Engineer: The target is a restriction endonuclease from Gammaproteobacteria.

Target sequence: MPINGRSKGHAFERDLIKKFQDEFGECASHLRRNLEQYQTAGKADIEFNNLMIEAKRYKSGNWHKEEWWDQALTSAGDEYLPILIYKYDRQPIKFVFRLSDLMGKGYESDTATVDYETGIMLMRELLEM

Starting minibinder: MPRLEQLGLPDLPGDEPVDEIRRVPAANLLMPGVPPDALVRVRREPRPDTVTVRATDVESGREQVIIVQRASARRAAR

A model of the two together, with the target as the first chain:
């Protein structure tokens, strides 16, 4: 269903929260309330325990912008693990992780981009419940 | 958390091509339904700004793809 420009990012964020509730169950039950609080403060899109998730939804493209990853890093700061999730029309959802969060030392400035299935499995490894 | 450094994949984000078959613990591949110690074809396909790493379970053909963006590519974009 088409969504006007102002609510486009909010619709994607709500859709992601539904997906997270399906994938993670009860531990994702408070994500909608967190989102509303962050939007009021003009902050990051989705806080999920120790994860801070930046969501981007656009009509066309094929790769994420470095600006989006910089926003994810800024939102997460030192307290959270950053994740960028983005989707273009007629393309699958993609997840971007800081490589050091997956591989450890020596990868602090690298990123890993994966599909939805792998992204959810990596979130399971990173999430503190 | 850094358990994923045990992937046994080619040096991410290395820039030499790799194509080899080896046994990798299934937990390191994060692929559902793969045997605990799978026989996996591991490929690393370097490109100017990214490296594609593919791990294919030989028996089923299931594939996991990780696209790594190198620090040097992001630094140059500044």
């Amino acid at each position: 269903m088409p969504i006007n420009g102002r609510s486009k990012g909010h619709a994607f964020e709500r859709d992601l929260i539904k997906k997270f509730q399906d994938e993670f169950g009860e531990c994702a039950s408070h994500l909608r309330r967190n989102l509303e609080q962050y939007q009021t403060a003009g902050k990051a899109d989705i806080e999920f325990n120790n994860l801070m998730i930046e969501a981007k939804r656009y009509k066309s493209g094929n790769w994420h912008k470095e600006e989006w990853w910089d926003q994810a890093l800024t939102s997460a700061g030192d307290e959270y693990l950053p994740i960028l999730i983005y989707k273009y029309d007629r393309q699958p959802i993609k997840f971007v992780f800081r490589l050091s969060d997956l591989m450890g030392k020596g990868y602090e400035s690298d990123t890993a981009t994966v599909d939805y299935e792998t992204g959810i499995m990596l979130m399971r490894e990173l999430l503190e419940m | 958390m850094p358990r994923l450094e045990q992937l046994g994949l080619p040096d991410l984000p290395g820039d030499e091509p790799v194509d080899e078959i080896r046994r990798v613990p299934a937990a390191n591949l994060l692929m559902p339904g793969v045997p605990p110690d799978a026989l996996v074809r591991v490929r690393r396909e370097p490109r100017p700004d990214t490296v594609t790493v593919r791990a294919t379970d030989v028996e089923s053909g299931r594939e996991q793809v990780i696209i790594v963006q190198r620090a040097s590519a992001r630094r140059a974009a500044r």

Analyst: None of these binders has been made or tested, so all structures and outcomes are predictions.

Engineer: What does histidine in place of Asp11 do in the binder?

Analyst: Predicted binding is essentially unchanged. The aspartate, in a loop, hydrogen-bonds to the target's Tyr107, while histidine finds no lasting partner. That bond appears dispensable, and the starting design remains the current lead.

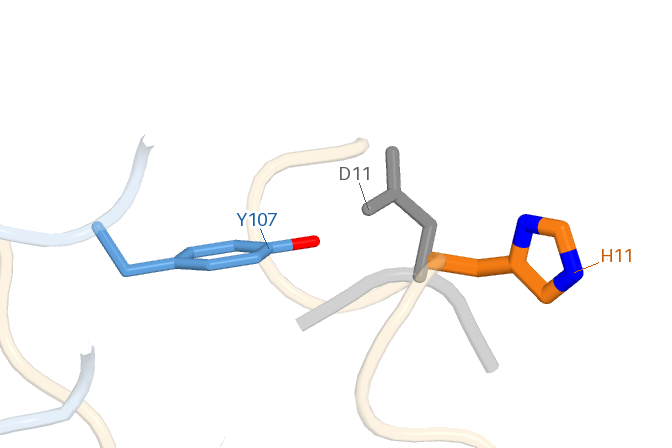
Histidine (orange) in place of Asp11 (gray), with the target's Tyr107 in blue. Throughout, dashed lines are the polar contacts of just the one model drawn; the text counts only contacts that most of the models share.

Engineer: And lysine in place of Arg74, in the binder's helix?

Analyst: It ranks about the same and is not kept. Arginine rests against the target's Glu66, whereas lysine only grazes its Trp69 and Thr111. Keeping a positive charge near that acidic residue may be enough.

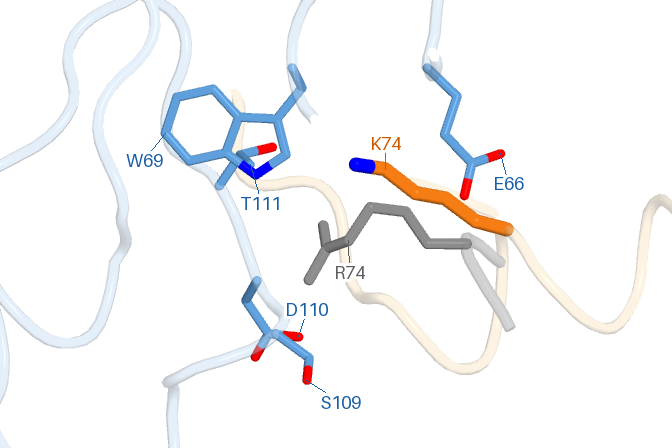
Lysine in place of Arg74, with target residues Glu66, Trp69 and Thr111.

Engineer: What about leucine in place of both Ile66 and Val68, on the binder's fourth strand?

Analyst: This mutant scores far below the current lead, and the model cannot place it reliably. Ile66 normally meets the target's Val114, and Val68 lightly contacts target residues including Leu99 and Ala112. Both are beta-branched, a shape that favors strands, so leucine may unsettle this segment. Neither change can be blamed alone.

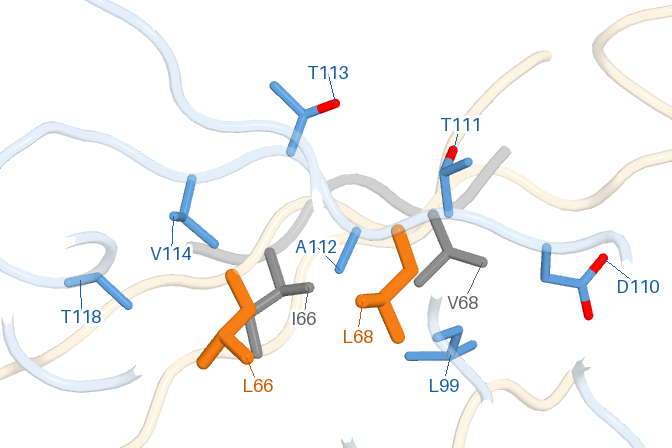
Leucine in place of Ile66 and Val68, with target residues including Leu99, Ala112 and Val114.

Engineer: How does isoleucine in place of Met31 fare?

Analyst: It ranks worse. This loop position gives up a faint contact with the target's Met121, and the binder's Leu4 loses its backbone hydrogen bond to the target's Leu102. Branching may alter the loop, but such a small local contact explains little.

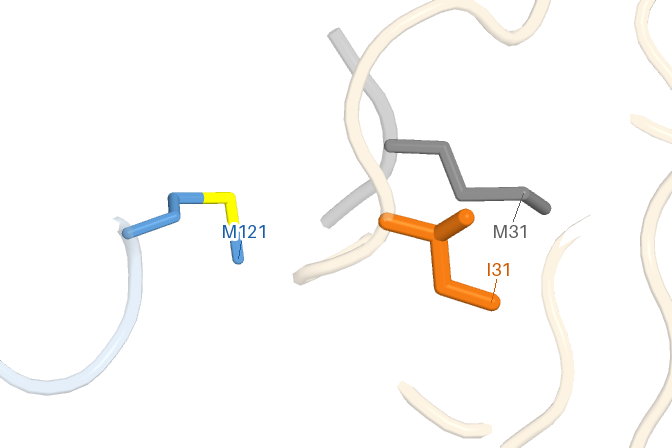
Isoleucine in place of Met31, with target Met121 and the old binder overlaid on the new pose.

Engineer: Methionine in place of Glu5, together with asparagine in place of Pro32?

Analyst: Predicted binding is reduced. Glu5 makes a backbone hydrogen bond to target Leu102 and lies against target Met103, while methionine only brushes the neighboring Gly104. Pro32 sits on target Glu117 and Met121, packing that asparagine largely loses. The binder shifts, and either loop change could be responsible.

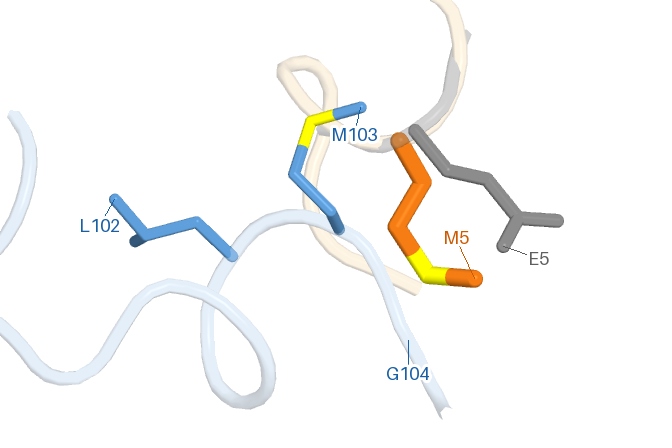
Methionine in place of Glu5, with target residues Leu102, Met103 and Gly104.

Engineer: What happens with arginine in place of Leu4?

Analyst: By the model, it is far less likely to bind. This loop leucine nestles against the target's Leu102 and Leu122, with a backbone hydrogen bond to the former. Arginine holds no stable contact, and the binder moves. A charged side chain probably suits this hydrophobic patch poorly.

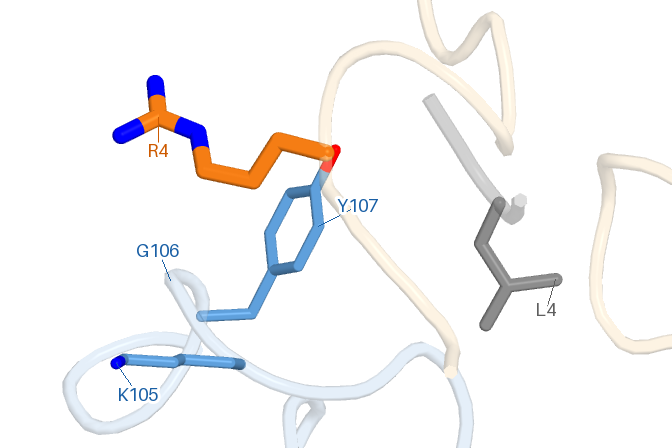
Arginine in place of Leu4, with target Lys105, Gly106 and Tyr107 and the old binder overlaid on the new pose.

Engineer: And glutamate in place of Leu30?

Analyst: That scores below the current lead. The loop's contact with target Leu122 disappears, leaving glutamate skimming target Leu102 and Met103. The binder repositions, and its Leu4 loses its hold too. The cost of bringing a charge onto a nonpolar surface is a likely cause.

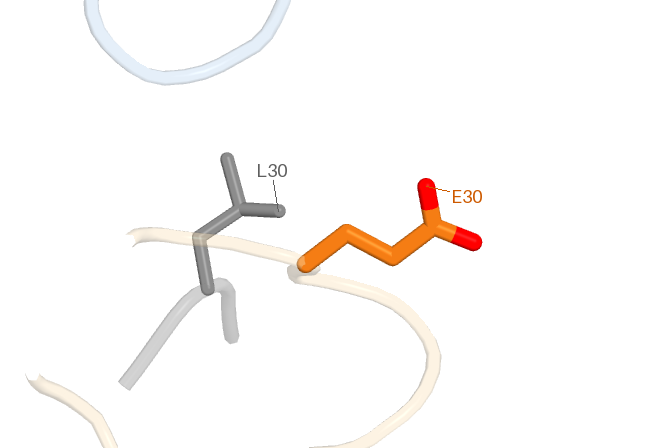
Glutamate in place of Leu30, with the old binder overlaid on the new pose.

Engineer: What does serine in place of Gln69 do, on the fourth strand?

Analyst: It is predicted to be neutral, so the current lead stays. The side-chain hydrogen bond to target Glu66 goes, while the backbone bond to target Thr111 survives. The bond to Glu66 therefore seems unnecessary.

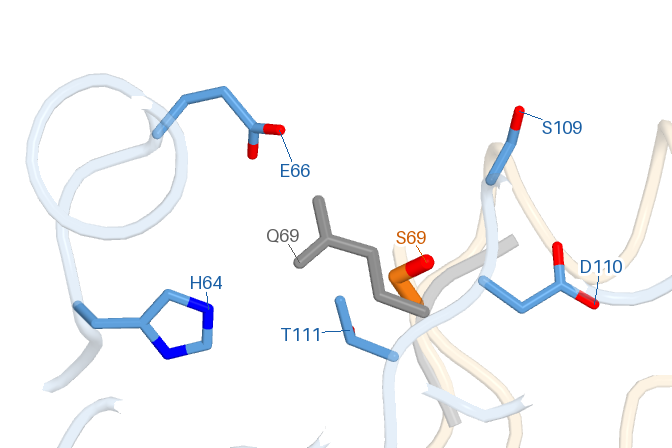
Serine in place of Gln69, with target residues including His64, Glu66 and Thr111.

Engineer: How about threonine in place of Leu7, plus leucine in place of Gln69?

Analyst: The pair ranks far worse, with no dependable bound arrangement. Leu7, in a loop, has no persistent target contact to lose, whereas Gln69 bonds to the target's Glu66 and Thr111. That casts suspicion on position 69, though this mutant cannot separate the two.

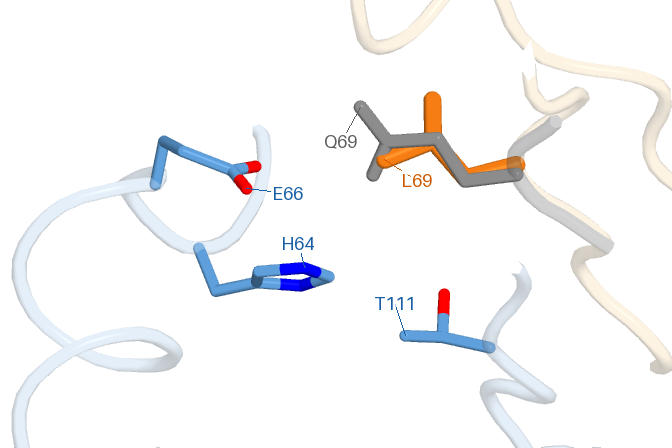
Leucine in place of Gln69, with target residues His64, Glu66 and Thr111.

Engineer: And leucine in place of Gln69 alone?

Analyst: Predicted binding is greatly reduced, and the placement is again uncertain, so this change suffices to do the damage. Since serine is tolerated, losing the bond to target Glu66 is an unlikely explanation. Leucine's forked, nonpolar side chain may fit badly at this partly polar site.

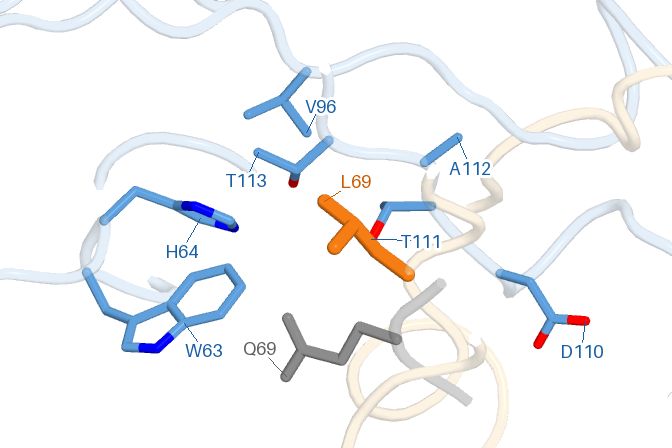
Leucine in place of Gln69, overlaid on the earlier pose, with target residues including Trp63, His64 and Thr111.

Engineer: What about valine in place of Ile66, with arginine in place of Ile67?

Analyst: This mutant is predicted to be deleterious. Valine still meets target Val114, and arginine keeps both the packing against target Trp63 and the backbone bond to target Thr113. These preserved strand contacts do not explain the decline.

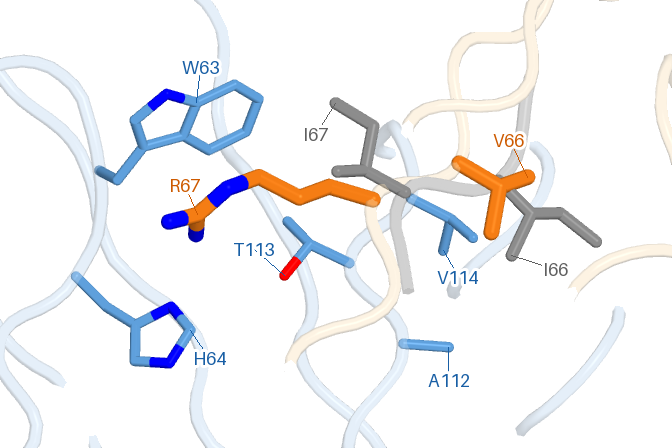
Valine in place of Ile66 and arginine in place of Ile67, with target Trp63, Thr113 and Val114.

Engineer: And valine in place of Ile66 by itself?

Analyst: It ranks better and becomes the current lead. Valine keeps the contact with target Val114 and adds target Ala112. Smaller but still beta-branched, it may let the strands fit more closely. The binder shifts and its Leu4 releases target Leu102 and Leu122, so those contacts seem dispensable in this pose. The comparison also implicates arginine at position 67 in the previous decline, perhaps because isoleucine better suits the strand and the target's tryptophan.

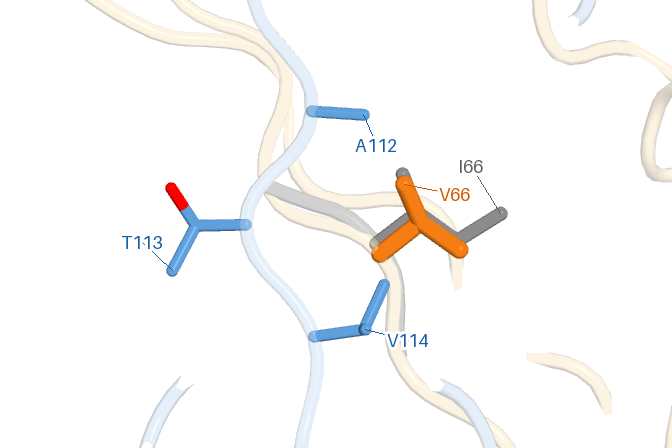
Valine in place of Ile66, with target residues Ala112, Thr113 and Val114.

Engineer: With Val66 carried forward, what about arginine in place of Glu5 and methionine in place of Gln69?

Analyst: The mutant scores far below the current lead. Position 5 has no stable target contact before or after. Methionine keeps the contacts glutamine now makes with target Trp63 and Thr111, adding a hydrogen bond through its backbone to the latter. However, the binder moves and its Val66 leaves target Ala112. That may contribute, but neither change is isolated.

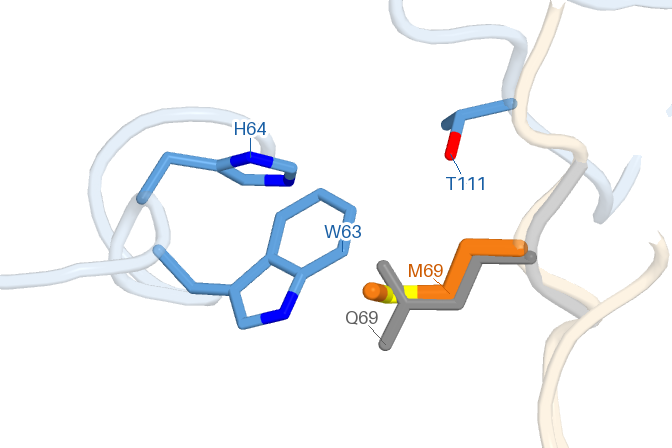
Methionine in place of Gln69, with target residues Trp63, His64 and Thr111.

Engineer: Methionine in place of Gly8, along with isoleucine in place of Pro32?

Analyst: Together they are predicted to be strongly deleterious. Position 8 has no regular target partner either way. Proline's packing on target Met121 gives way to glancing contacts with that residue and the adjacent Leu122, and the pose alters. Glycine permits unusual backbone angles and proline restricts them, so either change might distort its loop.

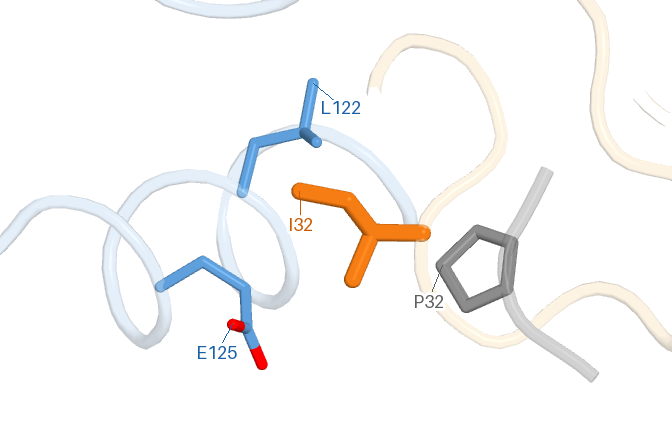
Isoleucine in place of Pro32, with target Leu122 and Glu125 and the old binder overlaid on the new pose.

Engineer: How do asparagine in place of Gln69 and lysine in place of Ala71 fare?

Analyst: They rank far worse. Asparagine retains the backbone bond to target Thr111 but loses target Trp63. In the helix, alanine fits against target Ser109 and bonds through its backbone to Ser109 and Asp110. Lysine trades all that for a salt bridge with target Glu66, and in the shifted binder Val66 loses target Ala112. The new charge pair apparently cannot offset these losses, though each change's share is unknown.

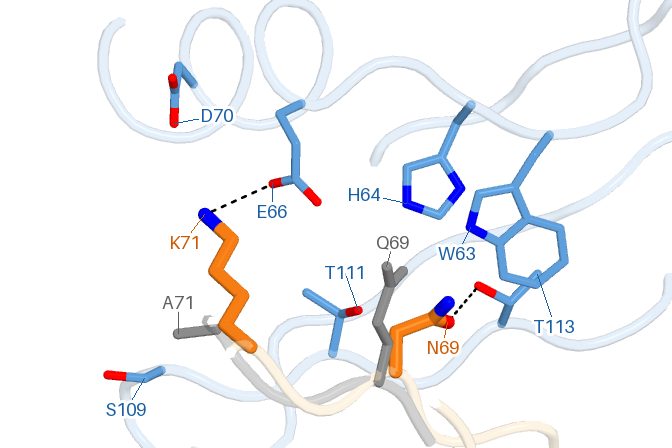
Asparagine in place of Gln69 and lysine in place of Ala71, with target Trp63, Glu66, Ser109 and Thr111.

Engineer: What about glycine in place of Leu29 and methionine in place of Gln64?

Analyst: Predicted binding is improved, and both changes join the current lead. On the fourth strand, methionine settles against target Thr118, which glutamine scarcely reaches. In the loop, glycine lightly meets target Met121, where leucine has no lasting contact. The binder adjusts, returning its Leu4 to target Leu102 and its Glu5 to target Met103. Better nonpolar packing, a freer loop, or both could account for the gain.

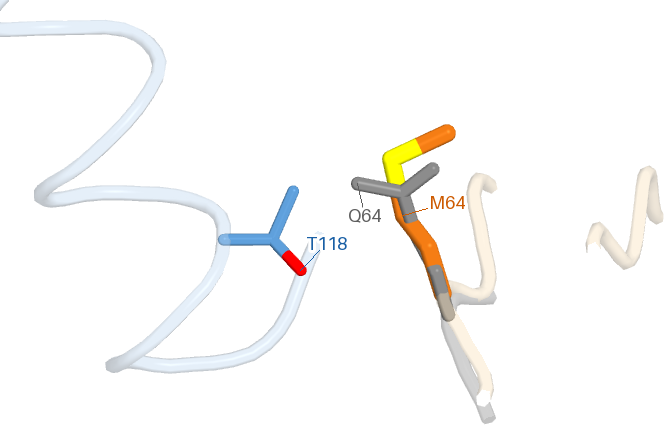
Methionine in place of Gln64, with the target's Thr118.

Engineer: Which design ranks best overall?

Analyst: The one carrying Gly29, Met64 and Val66. It scores far above the start, and its interface is confidently predicted.

Final sequence: MPRLEQLGLPDLPGDEPVDEIRRVPAANGLMPGVPPDALVRVRREPRPDTVTVRATDVESGREMVVIVQRASARRAAR

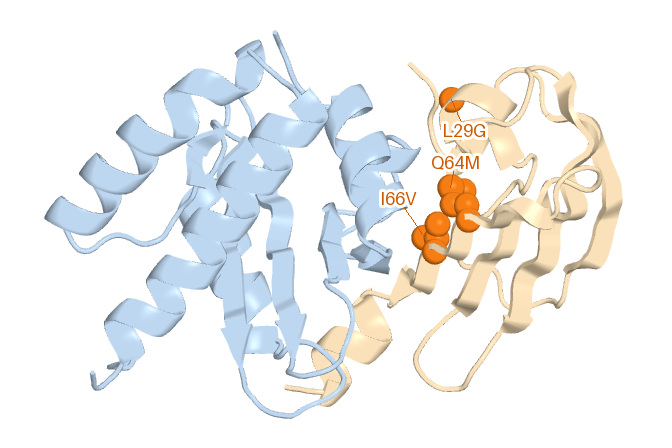
The final complex, with the target pale blue, the binder pale orange and side chains that differ from the start as orange spheres.

Engineer: What does this target want from a binder?

Analyst: The predictions favor a strand whose positions 67 and 69 pair through the backbone with target Thr113 and Thr111. Along it, they prefer small, branched Val66 against target Ala112 and Val114, and isoleucine over arginine at 67, beside target Trp63. Position 69 accepts glutamine or, in the starting design, serine. Met64 covers target Thr118, though its benefit is seen only together with Gly29.

In the binder's loops, they favor leucine over the charged replacements tried at 4 and 30, near the target's hydrophobic Leu102, Met103 and Leu122. Small Ala71 fits against target Ser109. The binder's Arg62, Arg74, Arg75 and Arg78 form modelled salt bridges with acidic target residues, although no mutant establishes what those bridges contribute.

The predictions argue against leucine at 69, arginine at 4, glutamate at 30 and isoleucine at 31. From paired changes only, they also suggest caution about replacing Pro32, enlarging Ala71, putting methionine or asparagine at 69, or giving up beta-branching at 66 and 68.